Scientist: The target is the (S)-ureidoglycine aminohydrolase cupin domain-containing protein from Actinomycetes.

Target sequence: MAPLIHLPASTVQGELTPAGQRPGADSGDPQLGTLPLDGGTDAQIGIWECRPGGWPVVDRPNTETCYIISGKATLIDDETGTAVEVSAGDFLVLPPGWSGRWDVTDTVRKAYAIF

Starting nanobody sequence: EVQLVESGGGLVQPGGSLRLSCAASGRTWSIIIMAWYRQAPGKGRELVAGINIIGDREYADSVKGRFTISRDNAKNTLYLQMNSLRPEDTAVYYCAAMRGLSPNLFDFRREAFDYWGQGTLVTVSS

This is the structural model for those sequences.
Amino acid sequence: MAPLIHLPASTVQGELTPAGQRPGADSGDPQLGTLPLDGGTDAQIGIWECRPGGWPVVDRPNTETCYIISGKATLIDDETGTAVEVSAGDFLVLPPGWSGRWDVTDTVRKAYAIF
Amino acid sequence: EVQLVESGGGLVQPGGSLRLSCAASGRTWSIIIMAWYRQAPGKGRELVAGINIIGDREYADSVKGRFTISRDNAKNTLYLQMNSLRPEDTAVYYCAAMRGLSPNLFDFRREAFDYWGQGTLVTVSS
Repeated sequence: MAPLIHLPASTVQGELTPAGQRPGADSGDPQLGTLPLDGGTDAQIGIWECRPGGWPVVDRPNTETCYIISGKATLIDDETGTAVEVSAGDFLVLPPGWSGRWDVTDTVRKAYAIF
Repeated sequence: EVQLVESGGGLVQPGGSLRLSCAASGRTWSIIIMAWYRQAPGKGRELVAGINIIGDREYADSVKGRFTISRDNAKNTLYLQMNSLRPEDTAVYYCAAMRGLSPNLFDFRREAFDYWGQGTLVTVSS
């Protein structure tokens, strides 16, 4: 059985593990940082950051929720053409089947769950 | 702990289409990448297509534009839509799955895959 997992604010806001350039990037040099959590849940959960850059997303297989801790990005919805700007404090849901893109303009840090 | 069962293989004429399915069961929540590999007679296994849990896809150059990989997370099922099939696509097709955490989402190398199905035969001939 797994105990609860607690990340204090200092950890959430701290330095993340470098994970290289986001593969599939078509603009900028989006360098990733990650802090994944393995707590025996039914989801992939963690803290993520990404430096400015952009990439397409095609037909997501699952749901992702994102709470934006800091930074700025534009998400573009291919189906509707809608552009949504996100920044600190915003909550975002990428549903199964979603196609679009991320365009990060200020390094984004987010708390995510993928399920 | 994860079981993969392929289906949908068969005999098809050149130019035809097939859709392969791979049903995953067990501890599937830890899987971050699923992929199709194939092995033609006398050759090693090669990556055909892969998809990670955030929808990034990779295709072998030989199948780009003809094959489409997709995943239905609710059914824990991986698909490969194969169009415009050619005799050189004849092979045993294997479903593979990799468990891990998000930093490994883009590693489609064969050595990284933890689970493999038994394979399904696709024969393309007149």

None of these binders has been made or tested; all structures and binding effects are predictions.

Numbering sequentially along each chain, the first candidate changes the binder's N to L at position 52 in CDR2 and F to L at position 106 in CDR3. How does it fare?

Colleague: It comes out behind the start in the prediction. Originally, N52 only grazes target P61, while F106 rests against target R22 and P23. The candidate has no reliable placement on the target, so neither change can be singled out. The start remains the running best.

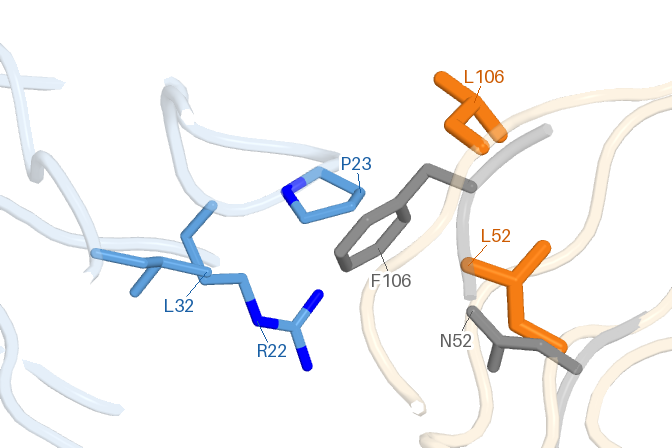
N to L at position 52 and F to L at position 106, with old side chains gray, new ones orange, and target R22, P23 and L32 blue. Throughout, dashed lines are the polar contacts of just the one model drawn; the text goes by what most predictions agree on, which may be fewer bonds.

Scientist: What about S to Q at position 30, in CDR1?

Colleague: Computed binding is about level, so serine stays. Both side chains only brush target Q44, and the longer glutamine appears to gain nothing from its reach.

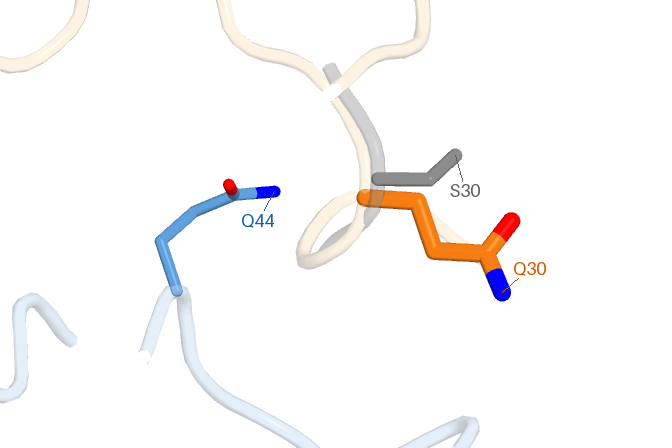
S to Q at position 30, with target Q44.

Scientist: And W to Y at position 29 in CDR1, together with G to W at position 55 in CDR2?

Colleague: That scores far below the running best. W29 lies against target D42, and G55 lightly touches target V58 and P61, but the candidate's contacts are uncertain. A large indole may not fit where glycine sits, though the CDR1 change could also contribute.

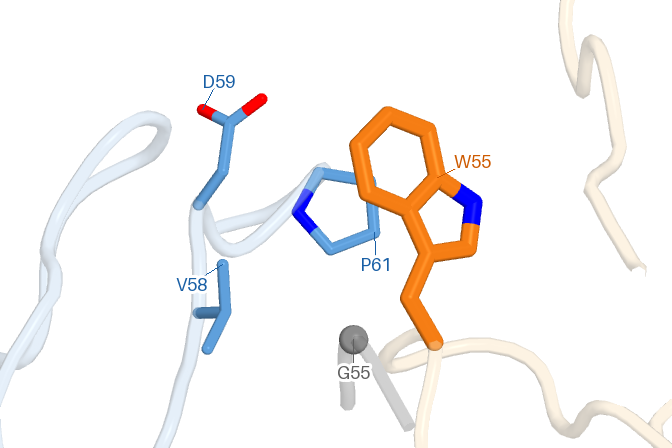
G to W at position 55, with target V58, D59 and P61.

Scientist: Within CDR2, how about G to Y at position 55 with R to N at position 57?

Colleague: The predicted effect is strongly negative. R57 forms a salt bridge with target D59 and a hydrogen bond to the backbone of target V58. No dependable arrangement emerges for the candidate. A short, neutral asparagine cannot supply that salt bridge, and tyrosine may crowd the glycine's site, so either could be responsible.

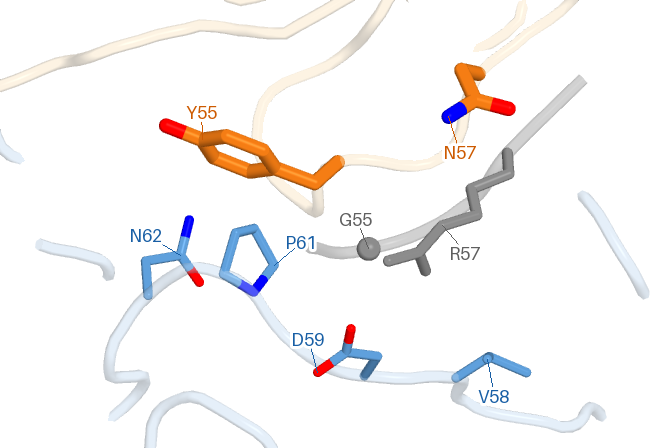
G to Y at position 55 and R to N at position 57, with target V58, D59, P61 and N62.

Scientist: What happens with S to T at position 30 and G to M at position 55?

Colleague: Computed binding goes down sharply. Both original residues touch the target only lightly, and the new ones cannot be placed with confidence. Every candidate replacing G55 falls far behind, which suggests a need for glycine's small size or backbone freedom. Each carries a second change, however, so that remains an inference.

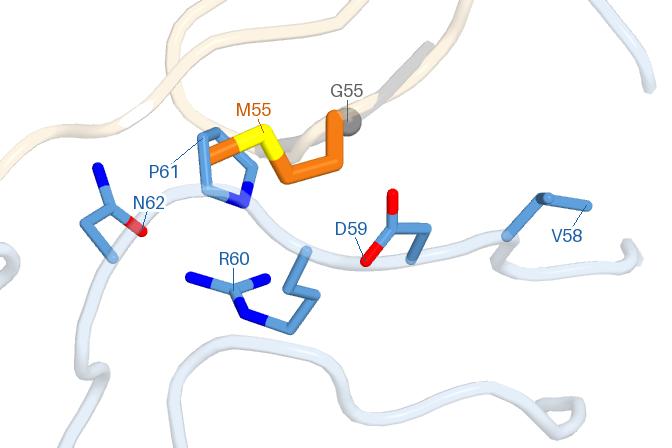
G to M at position 55, laid onto the earlier design's pose, with target V58, D59, R60, P61 and N62.

Scientist: And R to K at position 57 on its own?

Colleague: It is computed to be highly unfavorable. Arginine engages target V58 and D59, whereas the lysine candidate has no well-defined bound position. Positive charge alone is apparently insufficient. Arginine's flat guanidinium group offers several hydrogen-bond donors, which may let it hold the backbone and the carboxylate at once.

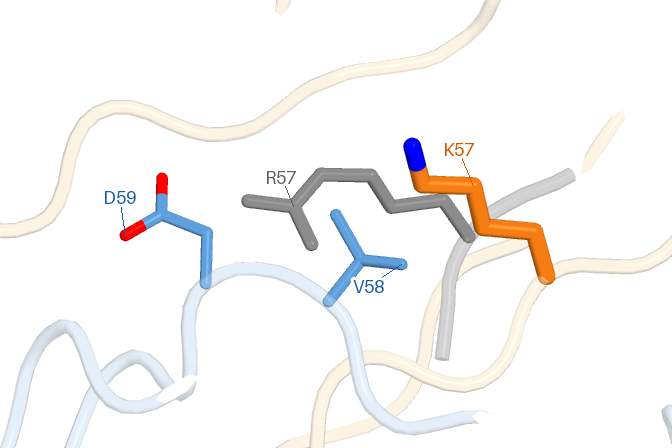
R to K at position 57, with target V58 and D59.

Scientist: In CDR3, what does L to P at position 101 do?

Colleague: It scores below the running best. Leucine contacts target P36 and D38, while proline keeps only D38. Its neighbors lose contacts too: the backbone hydrogen bond from G100 to target Q44, the hydrogen bond from S102 to target Y112, and the packing of P103 against target P36. Proline's constrained backbone probably reshapes this stretch of loop.

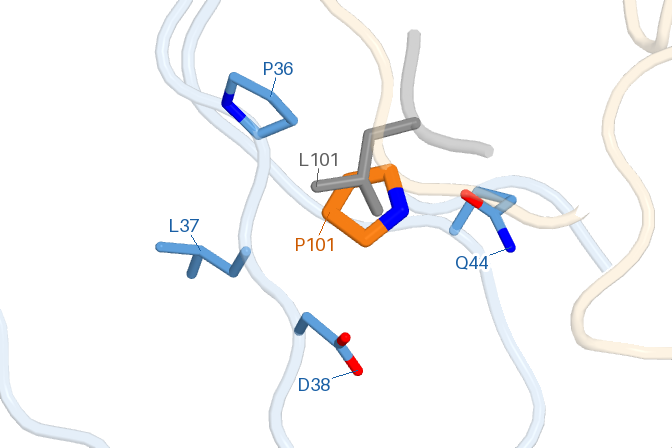
L to P at position 101, with target P36, L37, D38 and Q44.

Scientist: How does F to Y at position 106 compare?

Colleague: The prediction is essentially a tie, and the change is not kept. Phenylalanine meets target R22 and P23, while tyrosine meets target P23 and L32. The ring seems to trade one contact for another of similar value.

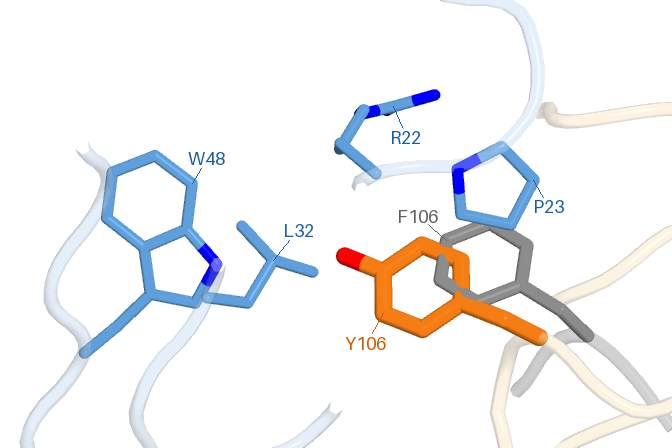
F to Y at position 106, with target R22, P23, L32 and W48.

Scientist: And F to M at position 106?

Colleague: It comes out ahead in the prediction and becomes the running best. Methionine keeps target P23 and gives up target R22. Nearby, P103 shifts from target P36 to target Y112 and I114, N104 gains contact with target L32, and S102 loses its hydrogen bond to target Y112. A flexible, unbranched side chain may let the loop settle against this largely hydrophobic strand surface.

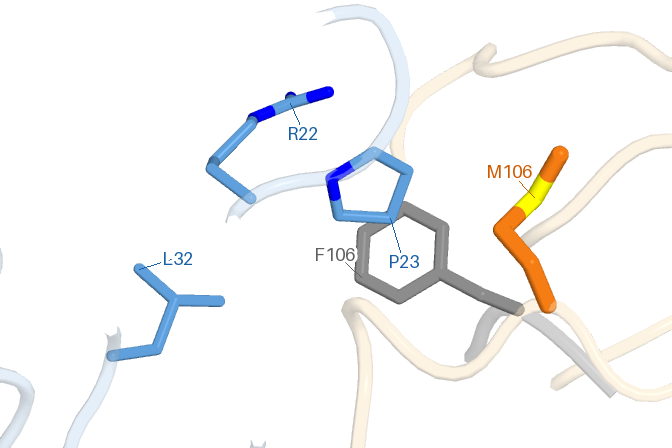
F to M at position 106, with target R22, P23 and L32.

Scientist: With M106 in place, what about D to Y at position 56 in CDR2 and G to S at position 100 in CDR3?

Colleague: Computed binding goes down steeply. In the running best, D56 makes a salt bridge with target R22, and the G100 backbone hydrogen-bonds to target Q44. Tyrosine removes the charge that bridge needs, and serine may restrict the loop. With no trustworthy geometry for the candidate and both changes made together, the cause stays open.

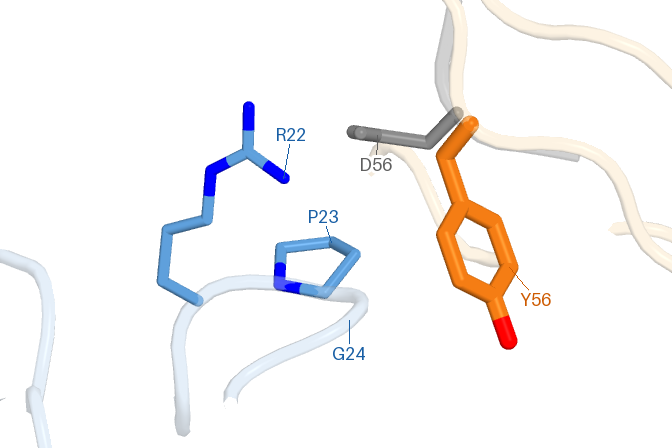
D to Y at position 56, with target R22, P23 and G24.

Scientist: What comes of I to V at position 54, in CDR2?

Colleague: The predicted effect is positive, and V54 joins M106 in the running best. Isoleucine presses against target R60, whereas valine, one carbon smaller, just skims target R22, R60, P61, E64 and I114. W29 also gains a backbone hydrogen bond to target Q44. Less bulk here may allow the neighboring loops to seat better.

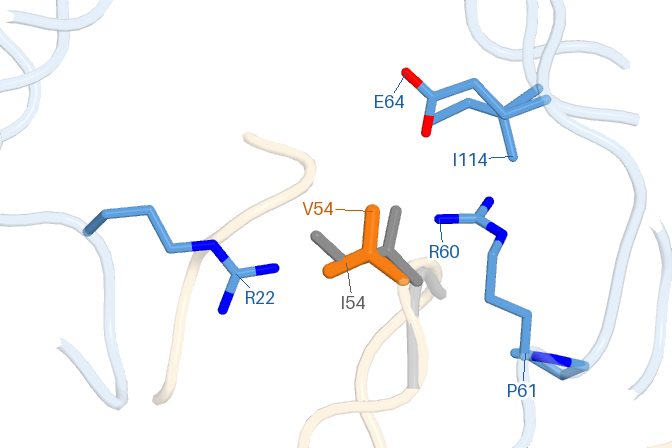
I to V at position 54, with target R22, R60, P61, E64 and I114.

Scientist: How about G to N at position 100?

Colleague: That comes out far behind in the prediction. Glycine's backbone hydrogen bond to target Q44 disappears, and asparagine finds no lasting partner. W29 also loses its bond to that glutamine, and a new contact there from binder I32 apparently fails to compensate.

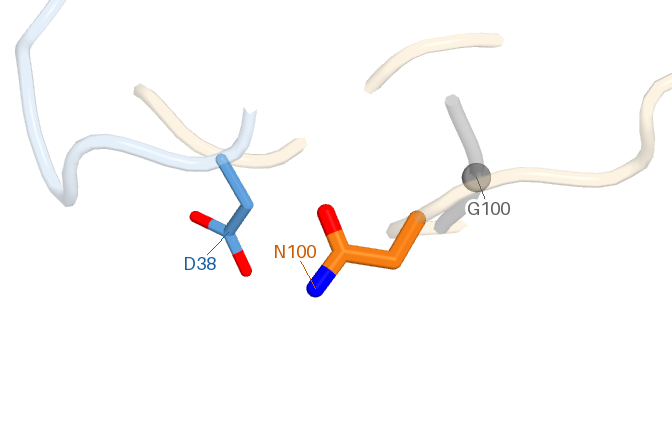
G to N at position 100, with target D38.

Scientist: And G to L at position 100?

Colleague: It also scores far below the running best. The backbone hydrogen bond to target Q44 survives, so the contacts don't explain the drop. Since polar and nonpolar replacements both fare badly, the loop may need a shape or tight spacing that suits glycine.

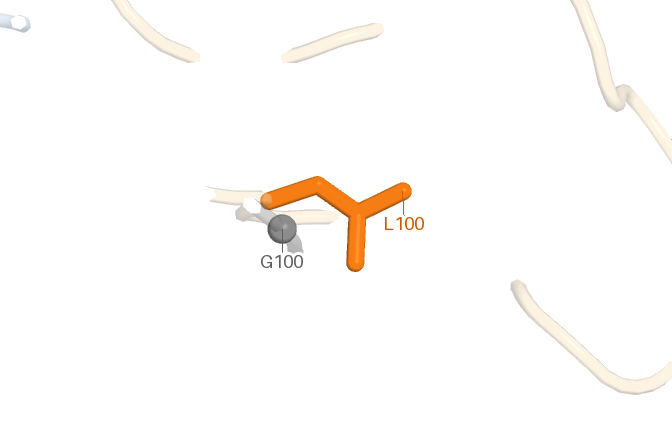
G to L at position 100, with no target residue near enough to draw.

Scientist: What about I to Q at position 31 in CDR1, with I to F at position 53 in CDR2?

Colleague: Computed binding hardly moves, and neither change is carried forward. Position 31 has no consistent target contact either way. Like isoleucine, F53 lies against target Q44 and I114 and makes a backbone hydrogen bond to target N62. New contacts from D56 to target P23 and from P103 to target Q44 may offset the loss of W29's backbone bond to target Q44.

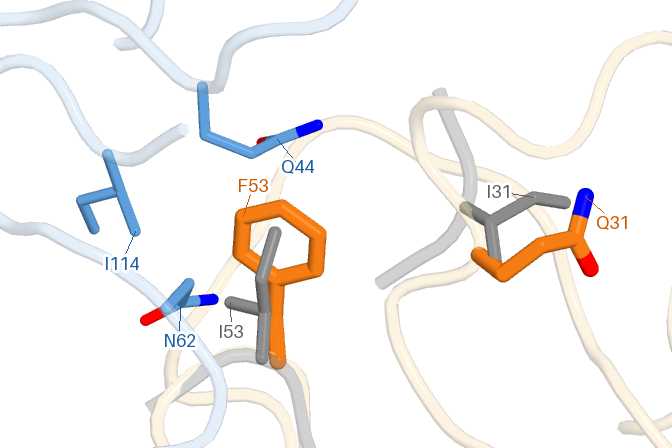
I to Q at position 31 and I to F at position 53, with target Q44, N62 and I114.

Scientist: How does W to K at position 29 fare alongside I to L at position 53?

Colleague: Computed binding goes up, and both enter the running best. K29 retains tryptophan's contacts with target T41 and D42 and its backbone bond to target Q44, while adding a hydrogen bond to the backbone of target G40. L53 has the same partners as isoleucine. Lysine's positive charge plausibly suits this acidic target loop, but the gain belongs to the pair.

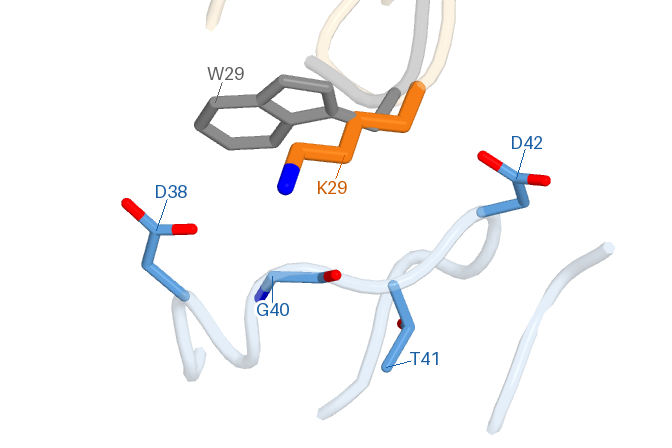
W to K at position 29, with target D38, G40, T41 and D42.

Scientist: What does K to F at position 29 do?

Colleague: It is computed to be unfavorable, so lysine stays. Phenylalanine touches target G40, T41 and D42 and preserves the backbone bond to target Q44, but loses the hydrogen bond to target G40. This suggests that a charged donor serves that loop better than ring packing alone.

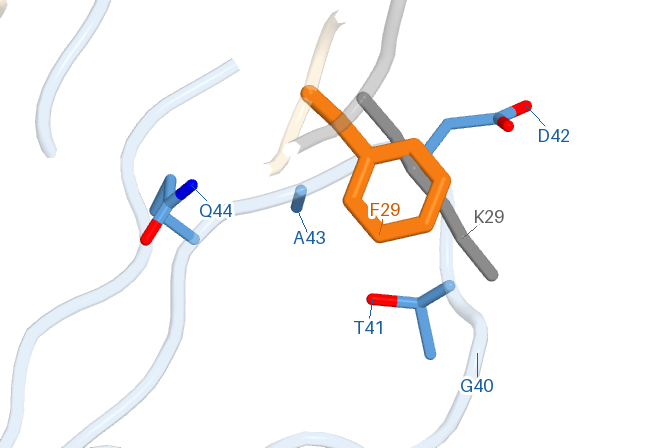
K to F at position 29, with target G40, T41, D42, A43 and Q44.

Scientist: And L to K at position 53?

Colleague: The predicted effect is negative, and leucine is retained. Both residues contact target Q44 and I114 and bond through their backbone to target N62, so the contacts offer no explanation. Partly burying a charge beside the nonpolar target I114 may carry a cost that isoleucine, phenylalanine and leucine avoid.

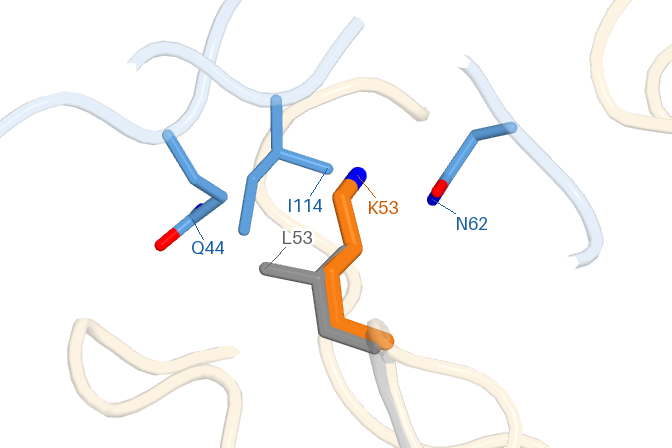
L to K at position 53, with target Q44, N62 and I114.

Scientist: Which design is best overall?

Colleague: The one combining W to K at position 29, I to L at position 53, I to V at position 54 and F to M at position 106. It comes out far ahead of the start in the prediction, with a confidently modelled interface.

Its sequence: EVQLVESGGGLVQPGGSLRLSCAASGRTKSIIIMAWYRQAPGKGRELVAGINLVGDREYADSVKGRFTISRDNAKNTLYLQMNSLRPEDTAVYYCAAMRGLSPNLMDFRREAFDYWGQGTLVTVSS

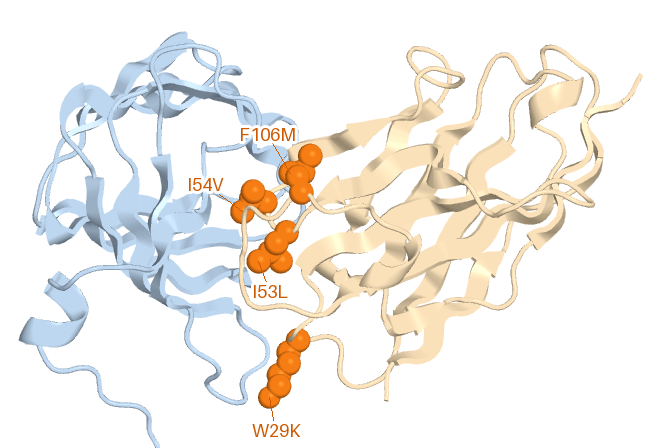
The whole final complex, with the target pale blue, the binder pale orange, and side chains that differ from the start as orange spheres.

Scientist: So what does this target want from a binder?

Colleague: In CDR2, the predictions favor matched charges, with D56 facing target R22 and specifically arginine at 57 facing target V58 and D59. They also favor a hydrophobic residue at 53 against target Q44 and I114, and a compact valine at 54. Alongside these, framework R71 and N73 rest on target P61 and N62.

In CDR1, they favor lysine at 29 against the target loop from G40 to D42. The backbones of binder K29 and G100 both hydrogen-bond to target Q44.

In CDR3, the favored contacts are largely packing: L101 on target P36 and D38, P103 on target Y112, and a flexible M106 on target P23. Binder N104 sits against target P23 and L32 and adds a hydrogen bond to target W48.

The predictions argue against replacing binder R57 or G100, and against proline at 101, lysine at 53 or phenylalanine at 29. Bulk at 55 and loss of the acid at 56 also look unfavorable, although that evidence comes only from paired changes.